# Designing a nanobody against a Chitinimonas thioredoxin family protein

The target is a thioredoxin family protein from Chitinimonas.

Target sequence: MTERVLLTLFGREYCGLCQQMREELHLLAPDLNLDVIWFDIDDDDAVEARYTEMVPVLTGLGDEVICFYHLDRYKLEAYLARQSLG

Starting nanobody, numbered sequentially rather than by an antibody scheme: QVQLQESGGGLVQAGSSLRLACAATGSTSSIRLMGWYRQAPGKQRGMVAIISRRGNANYADSVKGRFTISRDNAKNTVYLQMNSLKPEDTATYYCHAFKFDFTDDSPYLDHYWGQGTQVTVSS

Predicted structure:
Amino acid sequence: MTERVLLTLFGREYCGLCQQMREELHLLAPDLNLDVIWFDIDDDDAVEARYTEMVPVLTGLGDEVICFYHLDRYKLEAYLARQSLG
Amino acid sequence: QVQLQESGGGLVQAGSSLRLACAATGSTSSIRLMGWYRQAPGKQRGMVAIISRRGNANYADSVKGRFTISRDNAKNTVYLQMNSLKPEDTATYYCHAFKFDFTDDSPYLDHYWGQGTQVTVSS
């Protein structure tokens, strides 16, 4: 079983902040051992309703929000530290 | 609970085609997204293609025009048609399902992965 930490990034294709966070996470993923799943919220009415005012939203396990609008590396690293402790 | 079963991998020559299938069983009604990821030795697992419940697909740039993802809702199955295969496509291909549930006491977000199927493309 791999040790990568699974994150979900909710956003829109035509959202500049969303694409910026997506790119930042892509660059960090090898060093932080991340597996980031992209979800375009316009593809599902219920997901869109939940996150439309918050994108980009980075979530961890369950629906735990790590950060939104801008990547918060401090919050991300705090989340990752909690995952390694179990 | 969702179980994912992949099939269709194999060893083929460059320029050949393969069709992967992934069947979902269990609590499939809240699956919002299905897709395929791949991992080559020494590399991170990366997105290949994803498809929403509405049938909207998104592809990695490296496979656009060669791979097509499709979904059969009656069978709860997602397919990846891989044409014009290249040695660079060699990887373990993993089926992925994203379940998002707003209305019960369960976690709102669950991700499910298959066991993987090997695709090897020789030159």

All structures and outcomes here are computed, not measured, so real binding may differ.

## 1. L to N at position 109

Changing L to N at position 109, in CDR3, makes no appreciable difference in silico. Leucine rests against target F10, T59 and D63, whereas asparagine meets target G62 and hydrogen-bonds to its backbone. The polar contact may offset the lost packing. The starting design remains the template, the best design so far.

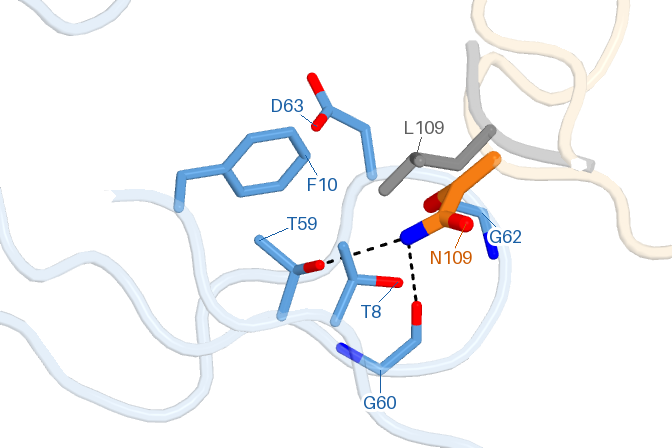
L to N at position 109 near target T8, F10, T59, G60, G62 and D63, with the old side chain gray, the new one orange and target residues blue. These views use one predicted model apiece and draw its polar contacts as dashes; only those that persist from model to model count as bonds in the text.

## 2. L to W at position 109

The mutation of L to W at position 109 is predicted to be tolerated, without a gain. Tryptophan spreads over target T8, F10, T59, G60 and L61, hydrogen-bonding to T59 and the G60 backbone, while binder F102 loses target V47. There seems to be room here, but filling it brings no advantage, and leucine stays.

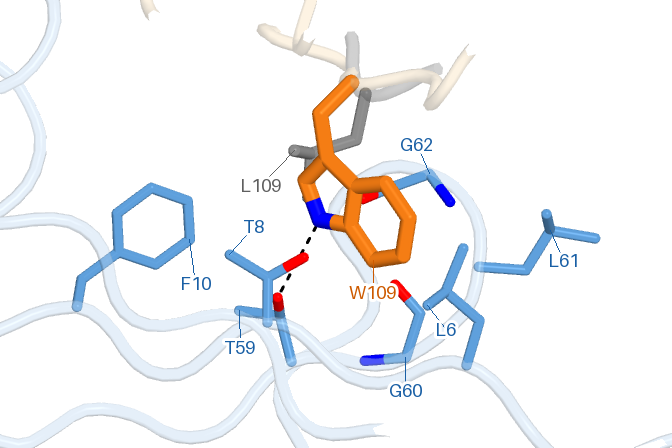
L to W at position 109, with target L6, T8, F10, T59, G60, L61 and G62.

## 3. P to F at position 107

With P to F at position 107, in CDR3, the candidate outperforms the template in silico. Proline only grazes target G62. Phenylalanine reaches target R50, G62, D63 and V65, and binder L109 gains target L61. The broad nonpolar ring probably helps by covering surface that proline leaves open. This candidate becomes the template.

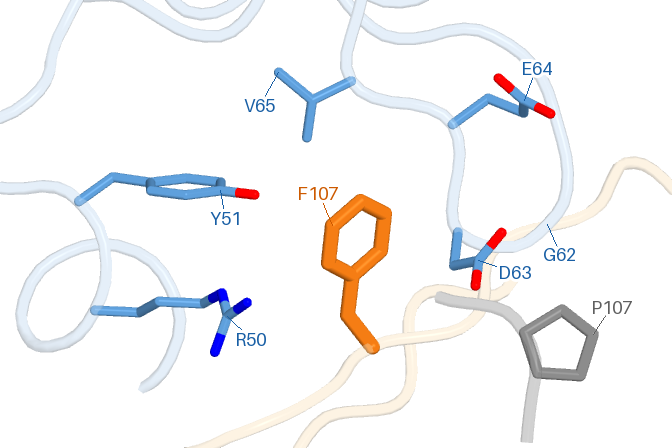
P to F at position 107, with the old binder overlaid on the new pose beside target R50, Y51, G62, D63, E64 and V65.

## 4. Y to Q at position 108

Replacing Y with Q at position 108, also in CDR3, is expected to hurt. Tyrosine lies against target G62, which glutamine hardly reaches. Despite gains elsewhere, binder F100, F107 and L109 lose target R50, V65 and L61, respectively, suggesting that tyrosine supports the surrounding loop. The mutation is dropped.

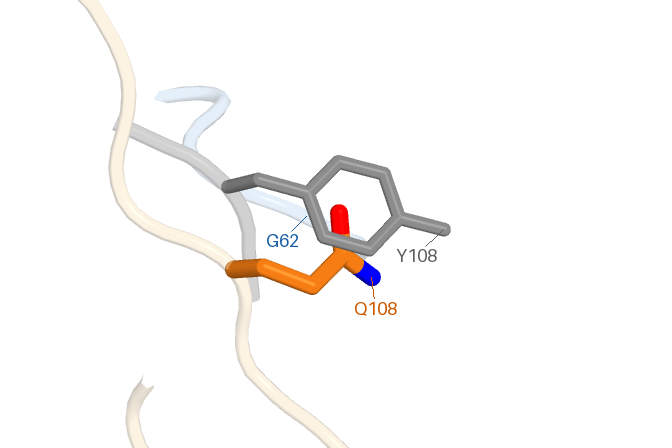
Y to Q at position 108, with target G62.

## 5. R to V at position 32

R to V at position 32, in CDR1, leaves the predicted standing about the same. Arginine contacts target F39 and V47 and forms a salt bridge with target D44. Valine still touches F39 and D44 but cannot pair with a charge, and some CDR3 packing is lost. The contacts do not explain why these losses cost so little. The template keeps arginine.

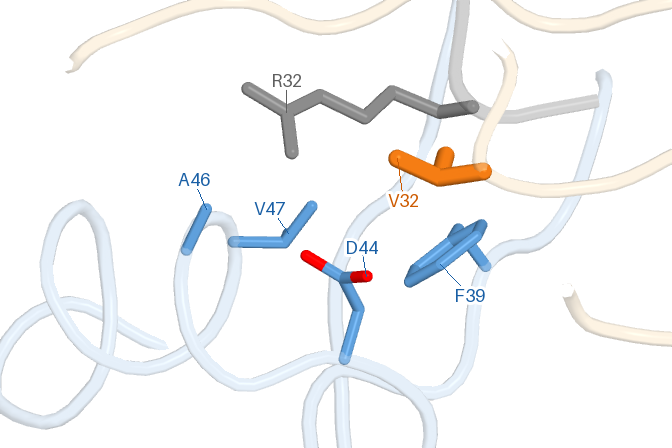
R to V at position 32, with target F39, D44, A46 and V47.

## 6. F to H at position 107

The candidate with F to H at position 107 underperforms in silico. Histidine makes no lasting target contact, and binder L109 loses both target L61 and its backbone hydrogen bond to target G62. A smaller, more polar ring apparently cannot replace phenylalanine, which is retained.

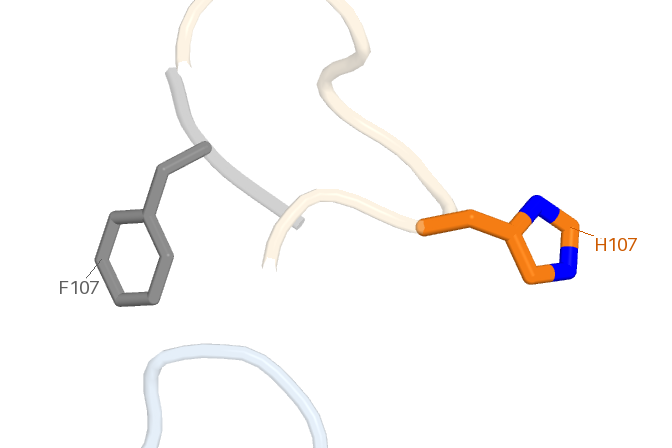
F to H at position 107, with the old binder overlaid on the new pose and no target residue near enough to draw.

## 7. Y to N at position 108

Mutating Y to N at position 108 is predicted to be severely damaging. The nanobody can no longer be placed reliably, so no new contacts can be read. A short amide may lack the surface that tyrosine lays against target G62. The template is unchanged.

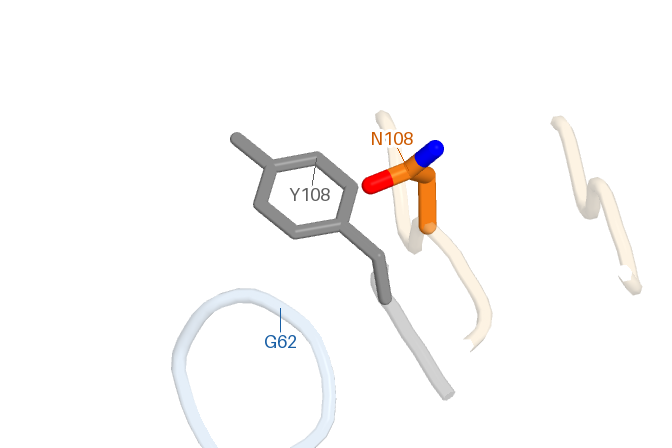
Y to N at position 108, with target G62.

## 8. Y to H at position 108

Y to H at position 108 is expected to hurt greatly. Histidine only brushes target G62. Although contacts appear elsewhere, binder F100 loses target R50 and Y51, and binder F102 also loses R50. Aromatic character alone seems insufficient to keep CDR3 seated, and tyrosine stays.

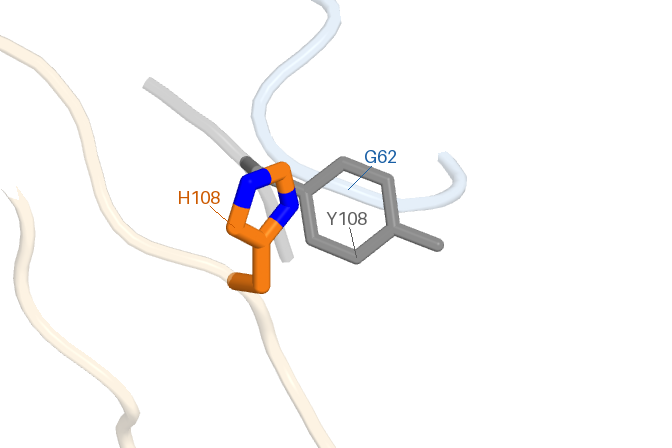
Y to H at position 108, with target G62.

## 9. Y to T at position 108

With Y to T at position 108, the candidate underperforms badly in silico and is discarded. Its placement is too uncertain to interpret. Glutamine, asparagine, histidine and threonine are all smaller than tyrosine, so the large ring may shape the loop as well as cover target G62.

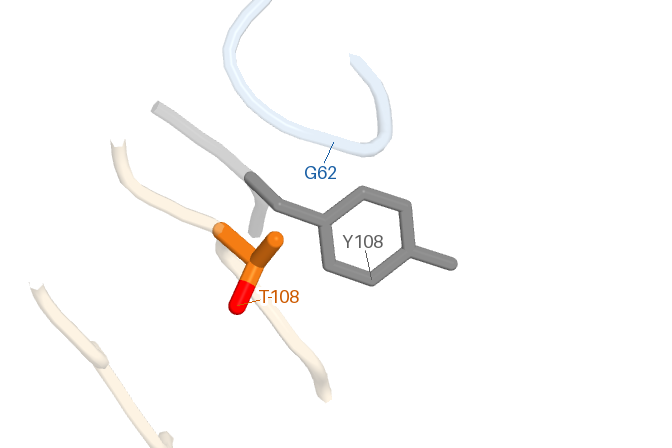
Y to T at position 108, with target G62.

## 10. D to W at position 110

A change of D to W at position 110, in CDR3, is predicted to be very damaging. Aspartate makes only a glancing contact with target L61, yet tryptophan leaves no dependable binding arrangement. The contacts do not explain this, though the added bulk could disturb the loop. Aspartate is kept.

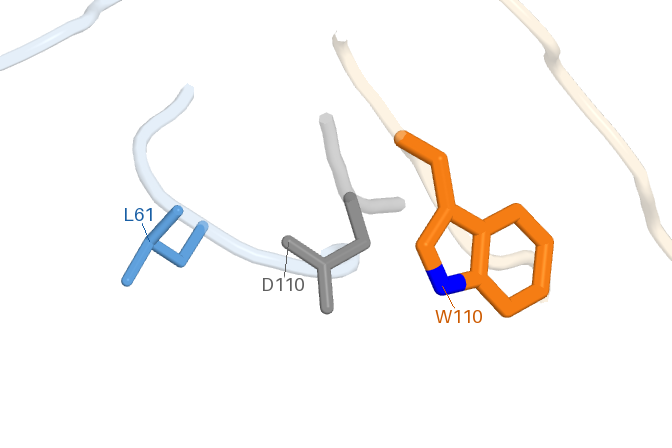
D to W at position 110, with target L61.

## 11. F to Q at position 98

F to Q at position 98, in CDR3, is predicted to be highly advantageous. Phenylalanine sits against the target's strand residues T8, F10 and F39, whereas glutamine hydrogen-bonds to T8. Binder F100 takes up target F39 while leaving target R50 and Y51, and binder F107 also leaves R50. In the framework, binder Q44 and R45 gain contacts with target R4.

The amide plausibly suits the threonine hydroxyl while freeing space for the neighboring ring to cover F39. This candidate is the new template.

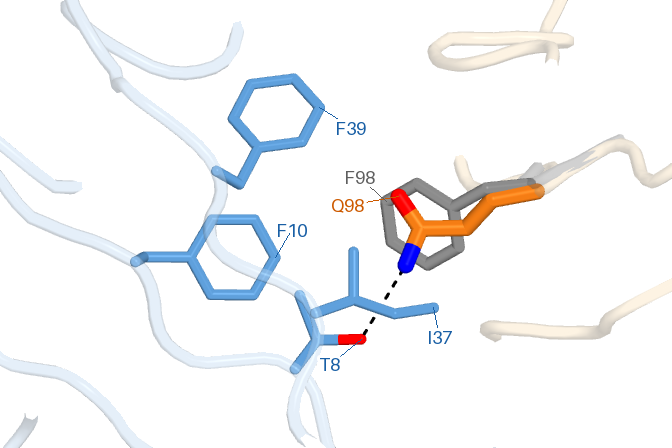
F to Q at position 98, with target T8, F10, I37 and F39.

## 12. R to Y at position 54

Exchanging R for Y at position 54, in CDR2, is expected to hurt badly. Arginine hydrogen-bonds to the target D42 backbone, lies along target D43 and forms a salt bridge with target D45. Tyrosine yields no trustworthy pose, probably because this acidic patch favors a positive partner. The template keeps R54.

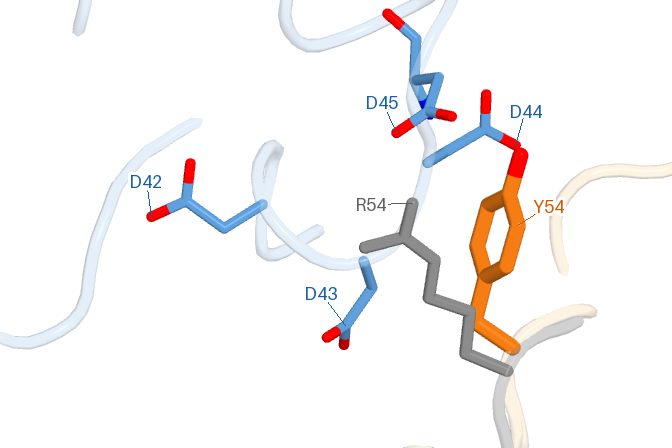
R to Y at position 54, with the variant overlaid on the earlier pose beside target D42, D43, D44 and D45.

## 13. L to E at position 109

The candidate carrying L to E at position 109 underperforms in silico. Glutamate keeps the backbone hydrogen bond to target G62 and adds hydrogen bonds to target T8 and T59, while binder F100 loses target V47 and binder F102 loses target Y51. Uncharged replacements were tolerated on the starting design, so partly burying a charge may cost more than the new bonds return. Leucine stays.

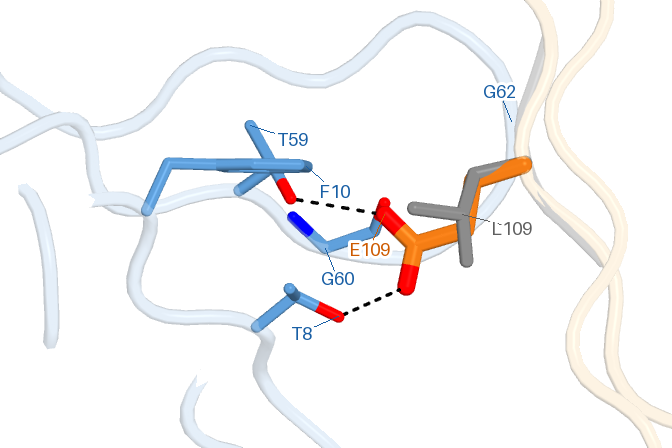
L to E at position 109, with target T8, F10, T59, G60 and G62.

## 14. R to V at position 32

On the current template, R to V at position 32 is predicted to be strongly damaging. Valine again touches target F39 and D44 without the salt bridge. This time binder F100 leaves both target F10 and F39 for R50 and Y51.

The template differs from that of candidate 5 only at position 98. With glutamine there, arginine may be needed to help hold F100 over the target's strands. The mutation is not adopted.

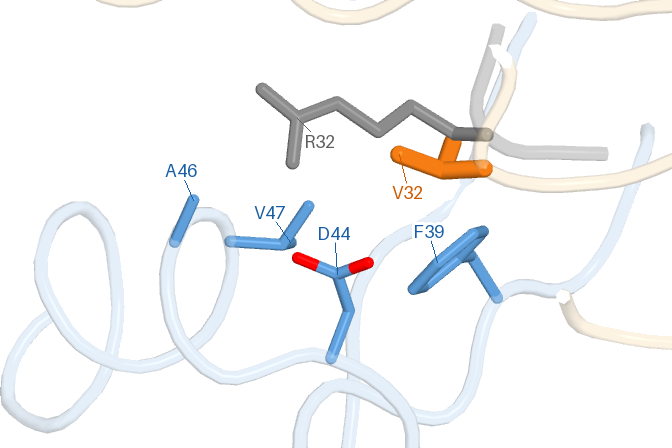
R to V at position 32, with target F39, D44, A46 and V47.

## 15. N to Q at position 58

N to Q at position 58, in CDR2, is expected to help. Asparagine scarcely reaches target W38, while glutamine rests against it and hydrogen-bonds to its backbone. Binder S52 also trades packing for a hydrogen bond with target D43. The extra methylene likely brings the amide within reach of the strand. This mutation joins the template.

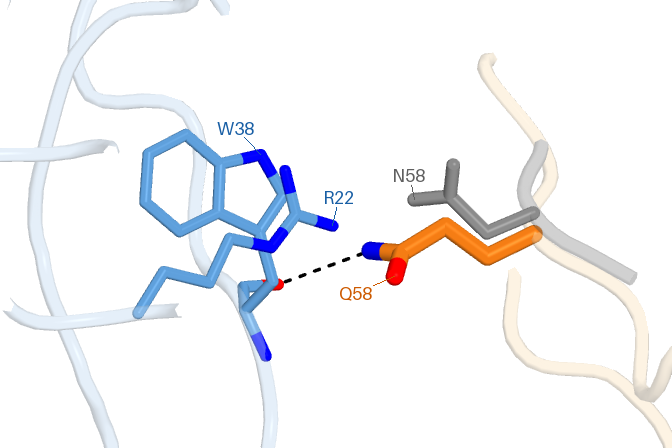
N to Q at position 58, with target R22 and W38.

## 16. S to N at position 52

Substituting N for S at position 52, in CDR2, is predicted to be tolerated but no better. Both residues hydrogen-bond to target D43, and asparagine adds packing. Binder R54 gains a salt bridge to D43, while binder F107 loses target D63. Either small donor seems adequate, and serine remains.

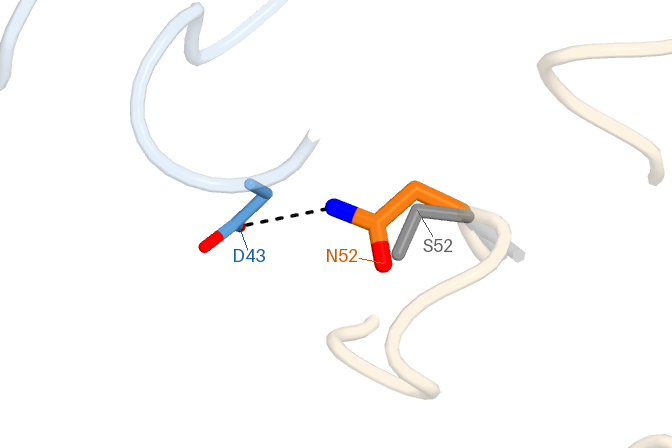
S to N at position 52, with target D43.

## 17. R to W at position 53

With R to W at position 53, in CDR2, the candidate underperforms by a wide margin in silico. The salt bridge to target D44 disappears, and tryptophan finds no consistent partner. Contacts gained elsewhere do not compensate, which again suggests that the acidic patch favors positive charge. Arginine is retained.

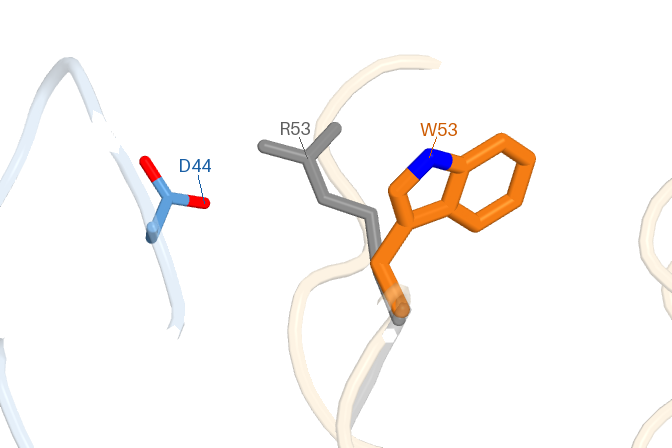
R to W at position 53, with target D44.

## 18. L to Y at position 33

L to Y at position 33, in CDR1, is expected to hurt severely. Tyrosine keeps leucine's contact with target F39 and adds a hydrogen bond to the target D40 backbone. However, binder F100 loses F39, and binder F102 loses target Y51. The larger ring may disrupt the packing shared around F39, so leucine stays.

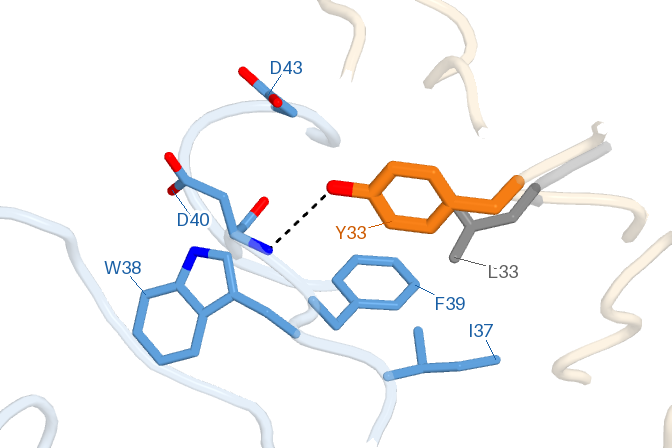
L to Y at position 33, with target I37, W38, F39, D40 and D43.

## The final design and what the target favors

The best design is candidate 15, which combines P to F at position 107, F to Q at position 98 and N to Q at position 58. It far outperforms the starting nanobody in silico, and its interface is predicted with confidence.

Final sequence: QVQLQESGGGLVQAGSSLRLACAATGSTSSIRLMGWYRQAPGKQRGMVAIISRRGNAQYADSVKGRFTISRDNAKNTVYLQMNSLKPEDTATYYCHAQKFDFTDDSFYLDHYWGQGTQVTVSS

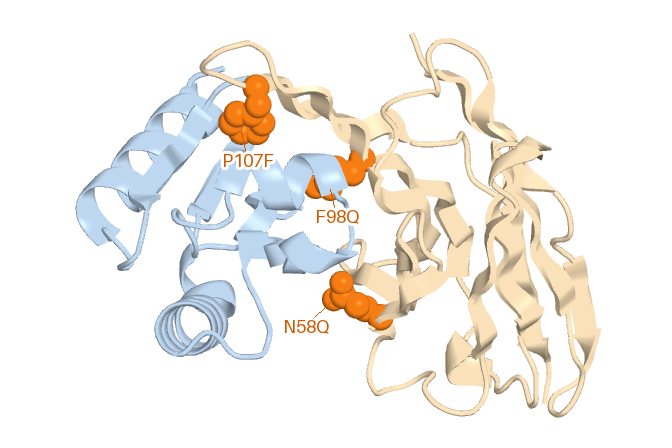
The whole final complex, with the target pale blue, the binder pale orange and side chains that differ from the start as orange spheres.

The predictions favor positive charge facing the target's acidic stretch from D42 to D45. Binder R32 and R53 pair with target D44, binder R54 pairs with target D45, and a small donor at position 52 serves target D43. Along the target's strands, they favor glutamine at binder positions 98 and 58, hydrogen-bonding to target T8 and the W38 backbone.

Nonpolar packing carries much of the remaining modelled interface. Binder L33 and F100 share target F39, while binder F102 covers the target helix from A46 to Y51, although neither phenylalanine was varied. Around target T59 to V65, the predictions favor phenylalanine at binder position 107 and tyrosine at 108, while 109 accepts uncharged side chains of quite different sizes.

They argue against aromatic replacements for binder R53 and R54, histidine at 107, smaller residues at 108, glutamate at 109, and added bulk at 33 or 110. Once binder Q98 is present, they also argue against giving up R32.